A tryptophan on a loop of the target, UPF0102 protein KC992_03225 from a Candidatus Saccharibacteria bacterium, offers a binder a broad aromatic ring and an NH that can donate a hydrogen bond. Nearby lies a helical surface bearing two phenylalanines, an alanine and several charged residues. The binder facing this site is a nanobody of 113 residues. All structures and outcomes here are computed rather than measured, each effect coming from a comparison of predicted interfaces.

Target sequence: MSTTSAGREAESTVTRFLESNGHRIEAQNWRTRWCEIDIVSIKHKCVYFTEVKYRSSSDWGSGLEYITPNKLKQMKFAAEFWLAEHNWKGEAVLLGAEVDGDGVIALVEI

Starting nanobody: DVQLVESGGGLVQPGGSLRLSCAASESIPPILIAAWYRQGPGEQRELVAVILLSGPARYADSVKGRFTISRDNAKNMVYLLMSNLRPEDTAVYYCNRYNGGPWGQGTQVTVSS

The predicted pose of the binder on its target:
Amino acid sequence: MSTTSAGREAESTVTRFLESNGHRIEAQNWRTRWCEIDIVSIKHKCVYFTEVKYRSSSDWGSGLEYITPNKLKQMKFAAEFWLAEHNWKGEAVLLGAEVDGDGVIALVEI
Amino acid sequence: DVQLVESGGGLVQPGGSLRLSCAASESIPPILIAAWYRQGPGEQRELVAVILLSGPARYADSVKGRFTISRDNAKNMVYLLMSNLRPEDTAVYYCNRYNGGPWGQGTQVTVSS
Repeated sequence: MSTTSAGREAESTVTRFLESNGHRIEAQNWRTRWCEIDIVSIKHKCVYFTEVKYRSSSDWGSGLEYITPNKLKQMKFAAEFWLAEHNWKGEAVLLGAEVDGDGVIALVEI
Repeated sequence: DVQLVESGGGLVQPGGSLRLSCAASESIPPILIAAWYRQGPGEQRELVAVILLSGPARYADSVKGRFTISRDNAKNMVYLLMSNLRPEDTAVYYCNRYNGGPWGQGTQVTVSS
């Protein structure tokens, strides 16, 4: 399975998990010229920006180890861009999701 | 309608520098994403740079490394520092909210060869 195919499957897995937990999926693979967000979802009056990472069985660690300082800056930029473009007035949260062949391994607030 | 007023344009030699300024004509809410655009002769207006309220900025490839967008939120001002100017940077420069309107008069930048 290619990493691109695994990435699409991982995103679908996370969207189903988010929906089963009361989220409405607002967008998948939201892109601008300078940034992208894997999943945008809304639950109550809070928007969630989720970065998805597929992990093979050889990978270990918490979901936070994938979020380098530079990646976090990229995620914050993308989130702020989305919030401004959509004139969002509510709360916003960044999430990291780890997925393997069995499902969502971790979903953590960053 | 509140307009953003551009200033600071002029005639400059290649390799020179200019600083453009953008001010609101009256008090307005903070601009969440501010942008500079430019329109050269016979061309469509193109996005040059954007800056978020929090400070991070992004640039068109044609100006990366030469232009710097910045803002002073206390004064509700946005700036464009243009360095190492080239004849192809000749254009009317406009500031606005990202994907916003209406447009002001702009400020002319002319880089003579």

Residues are numbered sequentially along each chain, not by an antibody scheme. The tryptophan is the target's W34, and the helical surface includes its F77, E80, F81, A84 and E85.

At the start, the binder's L47 (framework), V50 and R58 (CDR2) and Y98 (CDR3) gather around W34. Its L52, P56 and R58 lie against F77, while S54 hydrogen-bonds to E80 and L52 rests on that same glutamate. In CDR1, L32 and I33 cover A84, and I33 shares F81 with Y98. Each step edits the running best, which is initially this design.

## Step 1: Positions 33 and 58

With I33->F + R58->S, predicted affinity decreases. The binder's I33 fits against the target's F81 and A84, and its R58 spans W34 and F77. The variant has no reliable pose, so its new contacts are unknown. A rigid ring may crowd the first site and a short serine may leave the second uncovered, but the two effects cannot be separated.

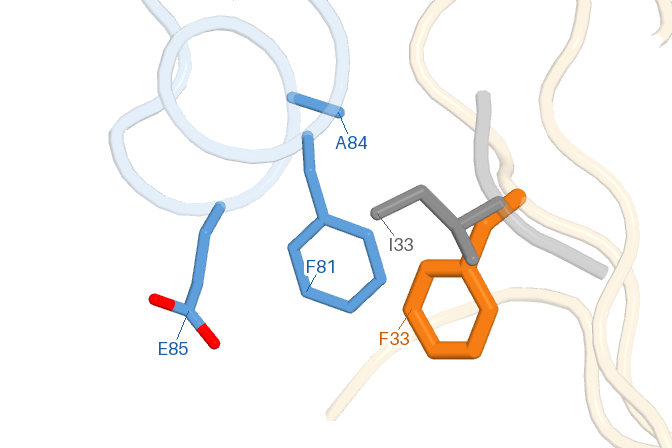
I33->F, with the variant laid onto the earlier pose, near the target's F81, A84 and E85; the old side chain is gray, the new one orange and the target's residues blue. Each close-up shows one of several predicted models, with close polar atoms joined by dashes; the text follows the consensus of the predictions, so the two can differ.

## Step 2: Position 58

R58->V alone lowers predicted affinity. Although charged at its tip, arginine has a long hydrocarbon stem and a flat guanidinium group, both suited to lying on rings such as the target's W34 and F77. Valine may be a poor substitute for that extended surface, though the complex is too uncertain to show it.

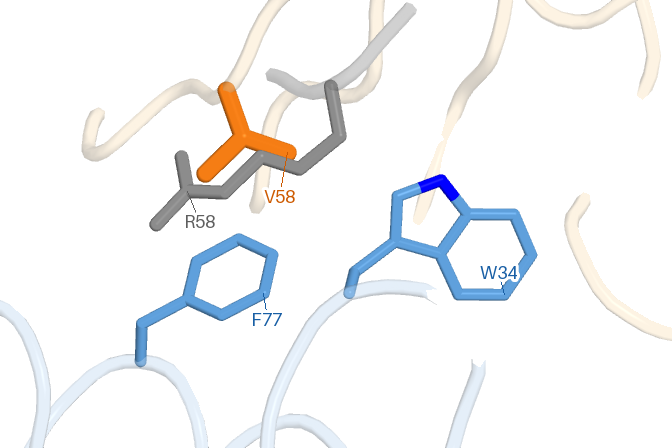
R58->V beside the target's W34 and F77.

## Step 3: Position 54

Predicted affinity falls with S54->R. The binder's serine holds the target's E80 by two hydrogen bonds, one involving the backbone. An arginine facing a glutamate might form a salt bridge, but no trustworthy pose emerges. A small hydroxyl probably suits this close approach better than a charge on a long tether.

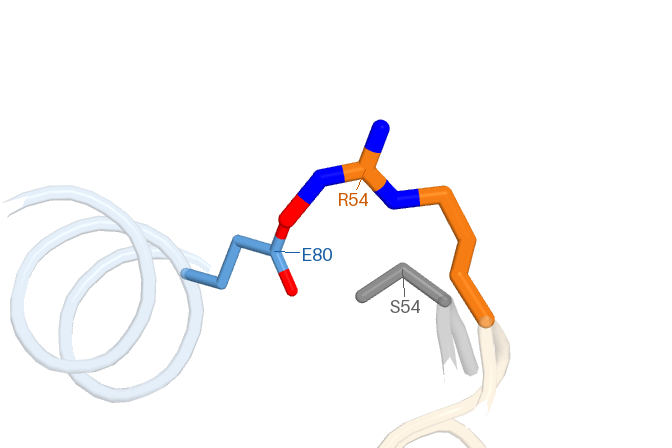
S54->R next to the target's E80.

## Step 4: Positions 33 and 57

I33->Y + A57->S brings a decrease in predicted affinity. Tyrosine replaces the compact side chain resting on the target's F81 and A84, and serine replaces an alanine that only grazes F77. The variant cannot be placed with confidence. Both aromatic replacements of I33 thus occur in losing designs, which hints at limited room, although neither is tested alone.

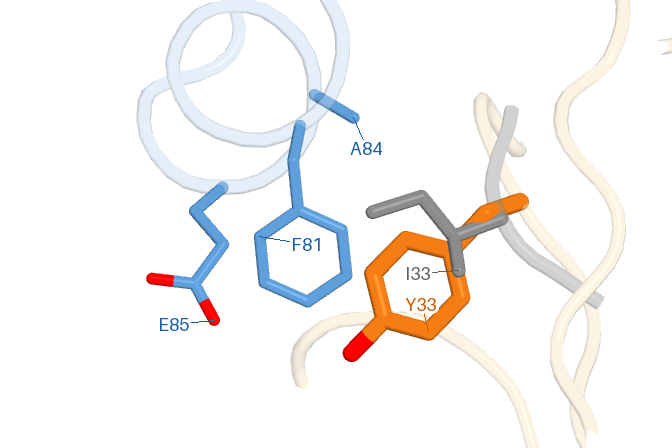
I33->Y among the target's F81, A84 and E85.

## Step 5: Positions 32 and 58

For L32->P + R58->L, predicted affinity goes down. The binder's L32 touches the target's A84, and proline there removes a backbone NH and restricts the shape of CDR1. Leucine at 58 is hydrophobic but lacks the reach and flat tip of the arginine that covers W34 and F77. With the pose unresolved, either edit could be responsible.

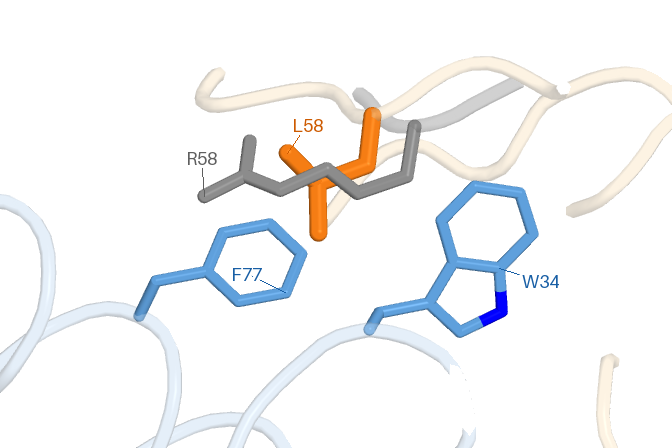
R58->L beside the target's W34 and F77.

## Step 6: Position 57

A57->R decreases predicted affinity. The binder's alanine has only marginal contact with the target's F77, and the variant yields no dependable pose, so the contacts do not explain the loss. Even a position at the fringe of the interface is not necessarily free to change. The starting design remains the running best.

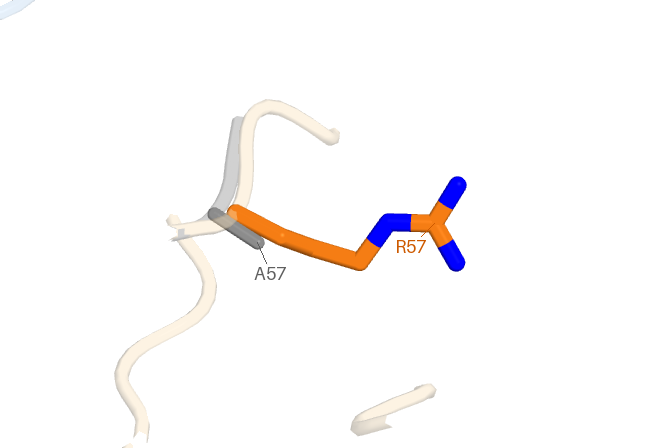
A57->R, with no target residue close enough to be drawn.

## Step 7: Position 32

With L32->K, predicted affinity increases. Lysine keeps the contact that leucine makes with the target's A84, presumably through its methylene groups. It also brings a positive charge near the target's K89, which would ordinarily be unfavorable, so the contacts do not account for the gain. A flexible side chain with a polar tip may simply suit this spot. K32 is carried forward.

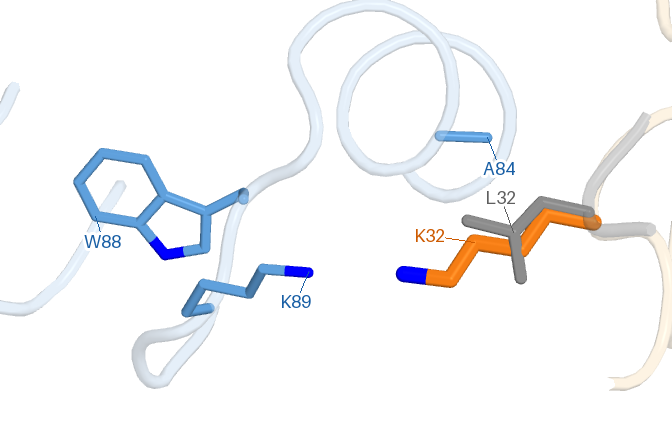
L32->K with the target's A84, W88 and K89.

## Step 8: Position 50

V50->L raises predicted affinity. Both side chains lie against the target's W34, but leucine is one carbon larger and reaches farther. The binder's Y98 also gains a hydrogen bond to W34. A plausible reading is that leucine fills the space beside the tryptophan more fully and settles it into a better position for Y98. The running best now carries K32 and L50.

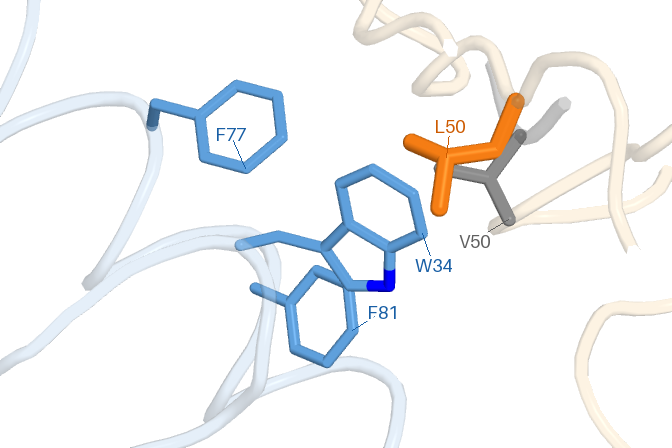
L50, replacing valine, beside the target's W34, F77 and F81.

## Step 9: Positions 54 and 99

Predicted affinity drops sharply with S54->R + N99->Q. The binder's R54 retains the backbone hydrogen bond to the target's E80 and leans against that residue, but the serine's second hydrogen bond is gone and no salt bridge replaces it. Glutamine at 99 just brushes the target's E85, as asparagine does. Given step 3, the arginine is the likelier cause.

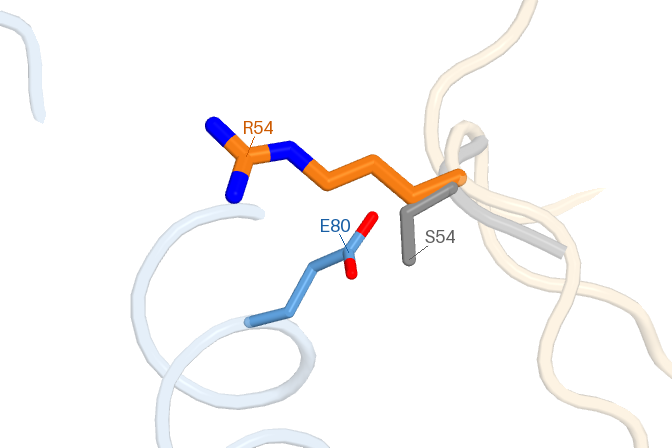
S54->R facing the target's E80.

## Step 10: Position 52

L52->S produces a large decrease in predicted affinity. Serine still touches the target's F77 and E80 and adds a hydrogen bond to E80. Elsewhere, the binder's I33 reaches E80, P56 meets K73, and R58 hydrogen-bonds to the backbone of W34. However, K32 moves away from A84 and K89, and Y98 loses its hydrogen bond to W34.

The interface seems to readjust around the space that leucine leaves, and the new contacts do not appear to make up for the lost fit.

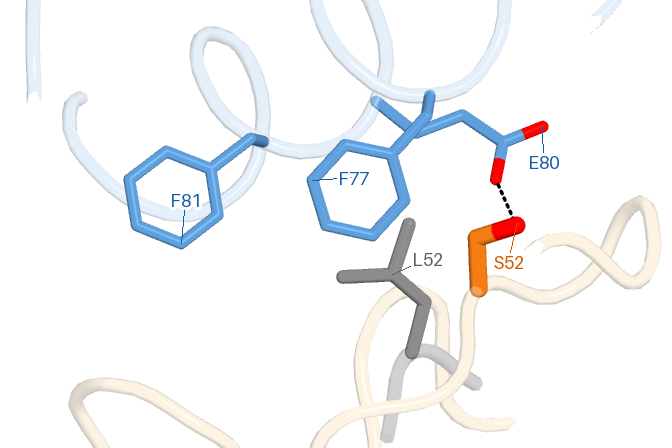
L52->S near the target's F77, E80 and F81.

## Step 11: Position 52 with a ring

L52->F also reduces predicted affinity greatly. A phenylalanine might be expected to pair well with the target's F77, yet the variant has no credible pose. The space that leucine occupies against F77 and E80 may be unable to accept a larger, flat side chain.

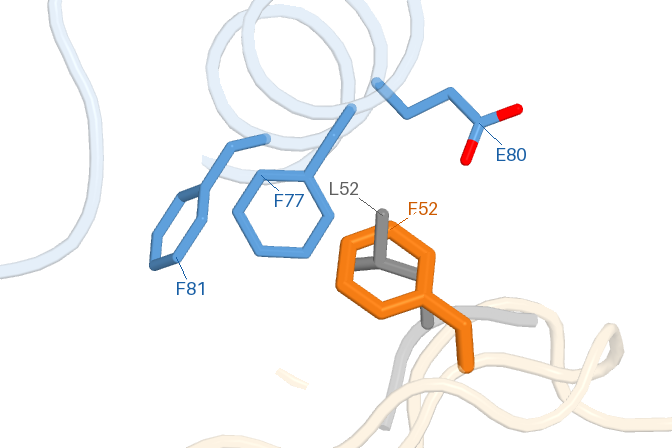
L52->F near the target's F77, E80 and F81.

## Step 12: Position 52 with a shorter branch

Under L52->V, predicted affinity declines steeply. Valine still contacts the target's F77 and E80, and the binder's R58 gains a hydrogen bond to the backbone of W34, so the contacts alone do not explain the loss. Since smaller and larger replacements both fare badly, this position probably depends on leucine's particular length and shape, beyond its hydrophobicity.

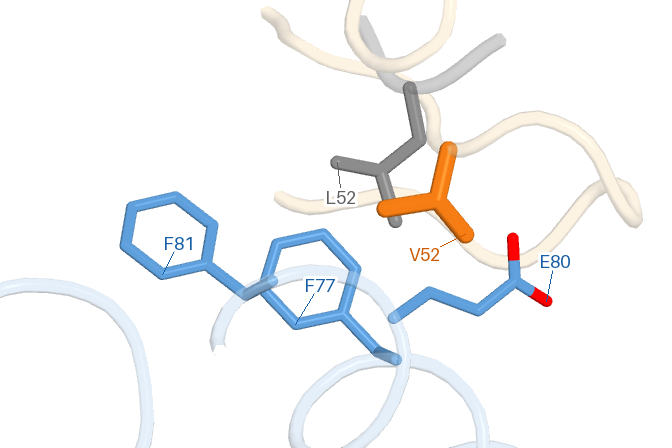
L52->V near the target's F77, E80 and F81.

## Step 13: Positions 56 and 99

P56->M + N99->E increases predicted affinity. The binder's proline touches only the target's F77, whereas the long, flexible methionine extends across K76, F77 and E80. The carbon stems of lysine and glutamate can offer useful nonpolar surface to such a side chain.

At 99, a faint contact with the target's E85 becomes a close approach of two negative charges. Methionine's wider coverage is the more natural explanation for the gain, but neither edit is tested alone. Both join K32 and L50 in the running best.

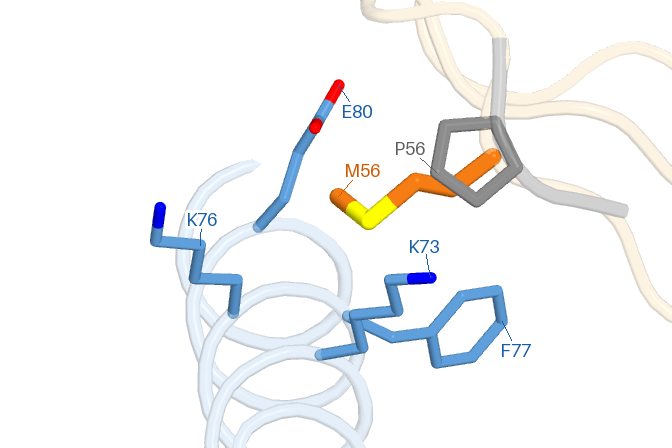
P56->M with the target's K73, K76, F77 and E80.

## Step 14: Positions 54 and 56

With S54->R + M56->K, predicted affinity decreases markedly. Arginine again keeps the backbone hydrogen bond to the target's E80 but gives up the second one. Lysine at 56 touches only F77, losing K76 and E80, perhaps because its charge is unwelcome near the target's lysines. Farther away, the binder's Y98 stops resting on W34, and E99 moves away from E85. Both edits remove contacts, and their shares of the loss are unknown.

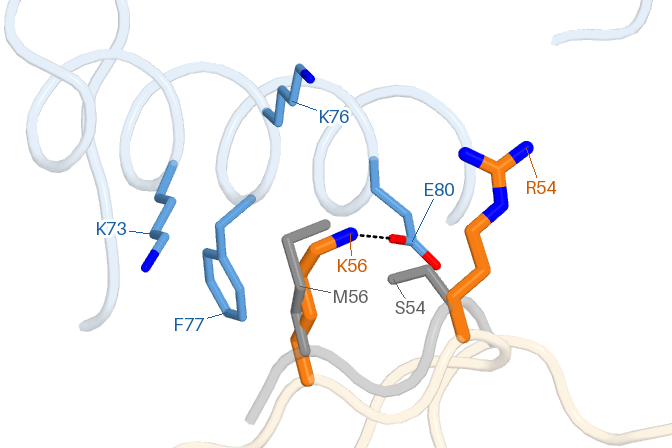
M56->K + S54->R with the target's K73, K76, F77 and E80.

## Step 15: Position 58 with a hydroxyl

R58->T causes a large fall in predicted affinity. Threonine still touches the target's W34 and F77, and the only other change is that the binder's E99 no longer sits near E85, which hardly explains the result. Together with the serine, valine and leucine variants, this suggests that a shorter side chain cannot cover the two rings as arginine does.

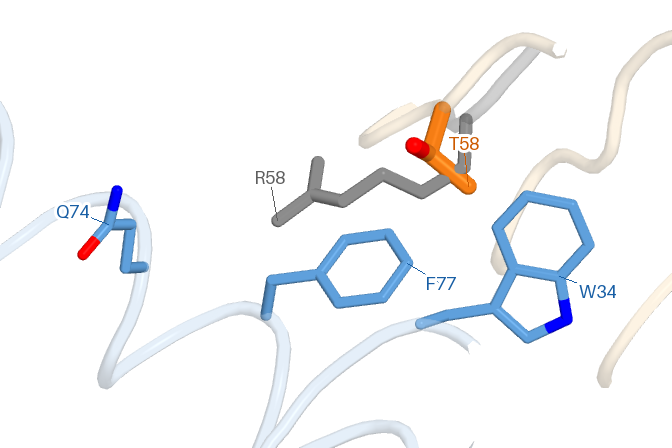
R58->T beside the target's W34, Q74 and F77.

## Step 16: Positions 52 and 54

Predicted affinity is far lower with L52->Y + S54->D. Tyrosine puts a ring where leucine fits against the target's F77 and E80, and aspartate puts a negative charge where serine hydrogen-bonds to E80. Crowding and repulsion are both plausible, but the pose is too uncertain to confirm either. Neither edit is kept.

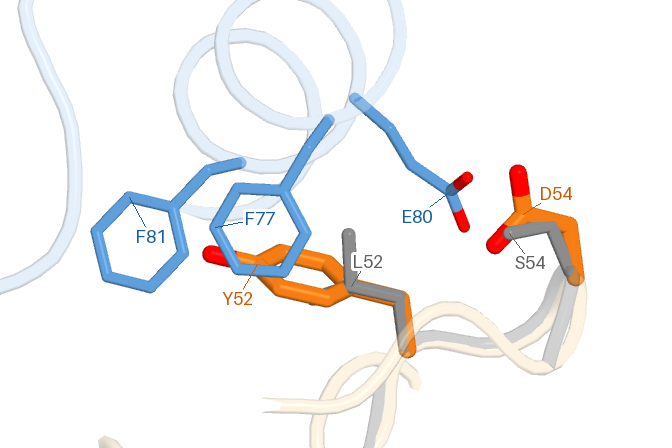
L52->Y + S54->D, with the variant laid onto the earlier pose, near the target's F77, E80 and F81.

## What the target asks of a binder

The best design overall comes from step 13 and carries L32->K + V50->L + P56->M + N99->E. Its predicted affinity is far higher than that of the start, and its interface is modelled with confidence.

Final nanobody: DVQLVESGGGLVQPGGSLRLSCAASESIPPIKIAAWYRQGPGEQRELVALILLSGMARYADSVKGRFTISRDNAKNMVYLLMSNLRPEDTAVYYCNRYEGGPWGQGTQVTVSS

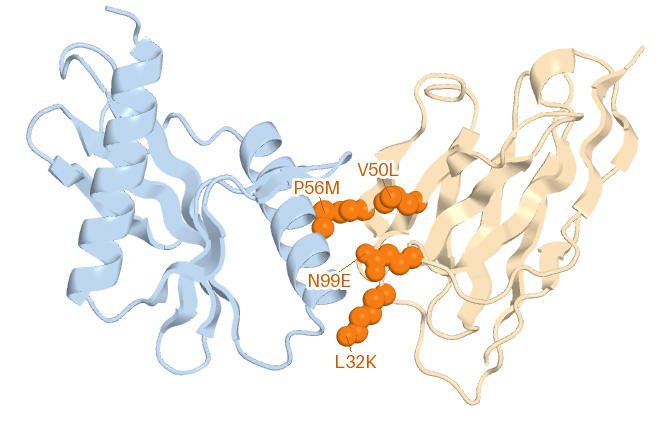
The whole final complex, with the target pale blue, the binder pale orange and the side chains that differ from the start shown as orange spheres.

The predictions favor close coverage of the target's aromatic residues, mainly by CDR2. The binder's L47, L50, R58 and Y98 surround W34, with Y98 supplying a hydrogen bond. L50, L52, M56 and R58 cover F77, while I33 and Y98 cover F81. The target's E80 is held by hydrogen bonds from the binder's S54 and a backbone hydrogen bond with L53. In this complex, the binder's K32 rests on A84 and also hydrogen-bonds to the target's N87.

The preferred side chains are leucine at 50 and 52, a small hydroxyl at 54, a long arginine at 58 and lysine at 32. A flexible, uncharged methionine at 56 and a compact isoleucine at 33 are also favored, though that evidence comes only from paired edits. Like charges are tolerated near binder positions 32 and 99, without evidence that they help.

The predictions argue against making 52 smaller or aromatic, shortening 58, putting arginine at 57, or replacing S54 with a charged residue, even one opposite in sign to E80. At this site, the fit of a side chain appears to matter more than an added hydrogen bond or a nominal pairing of charges.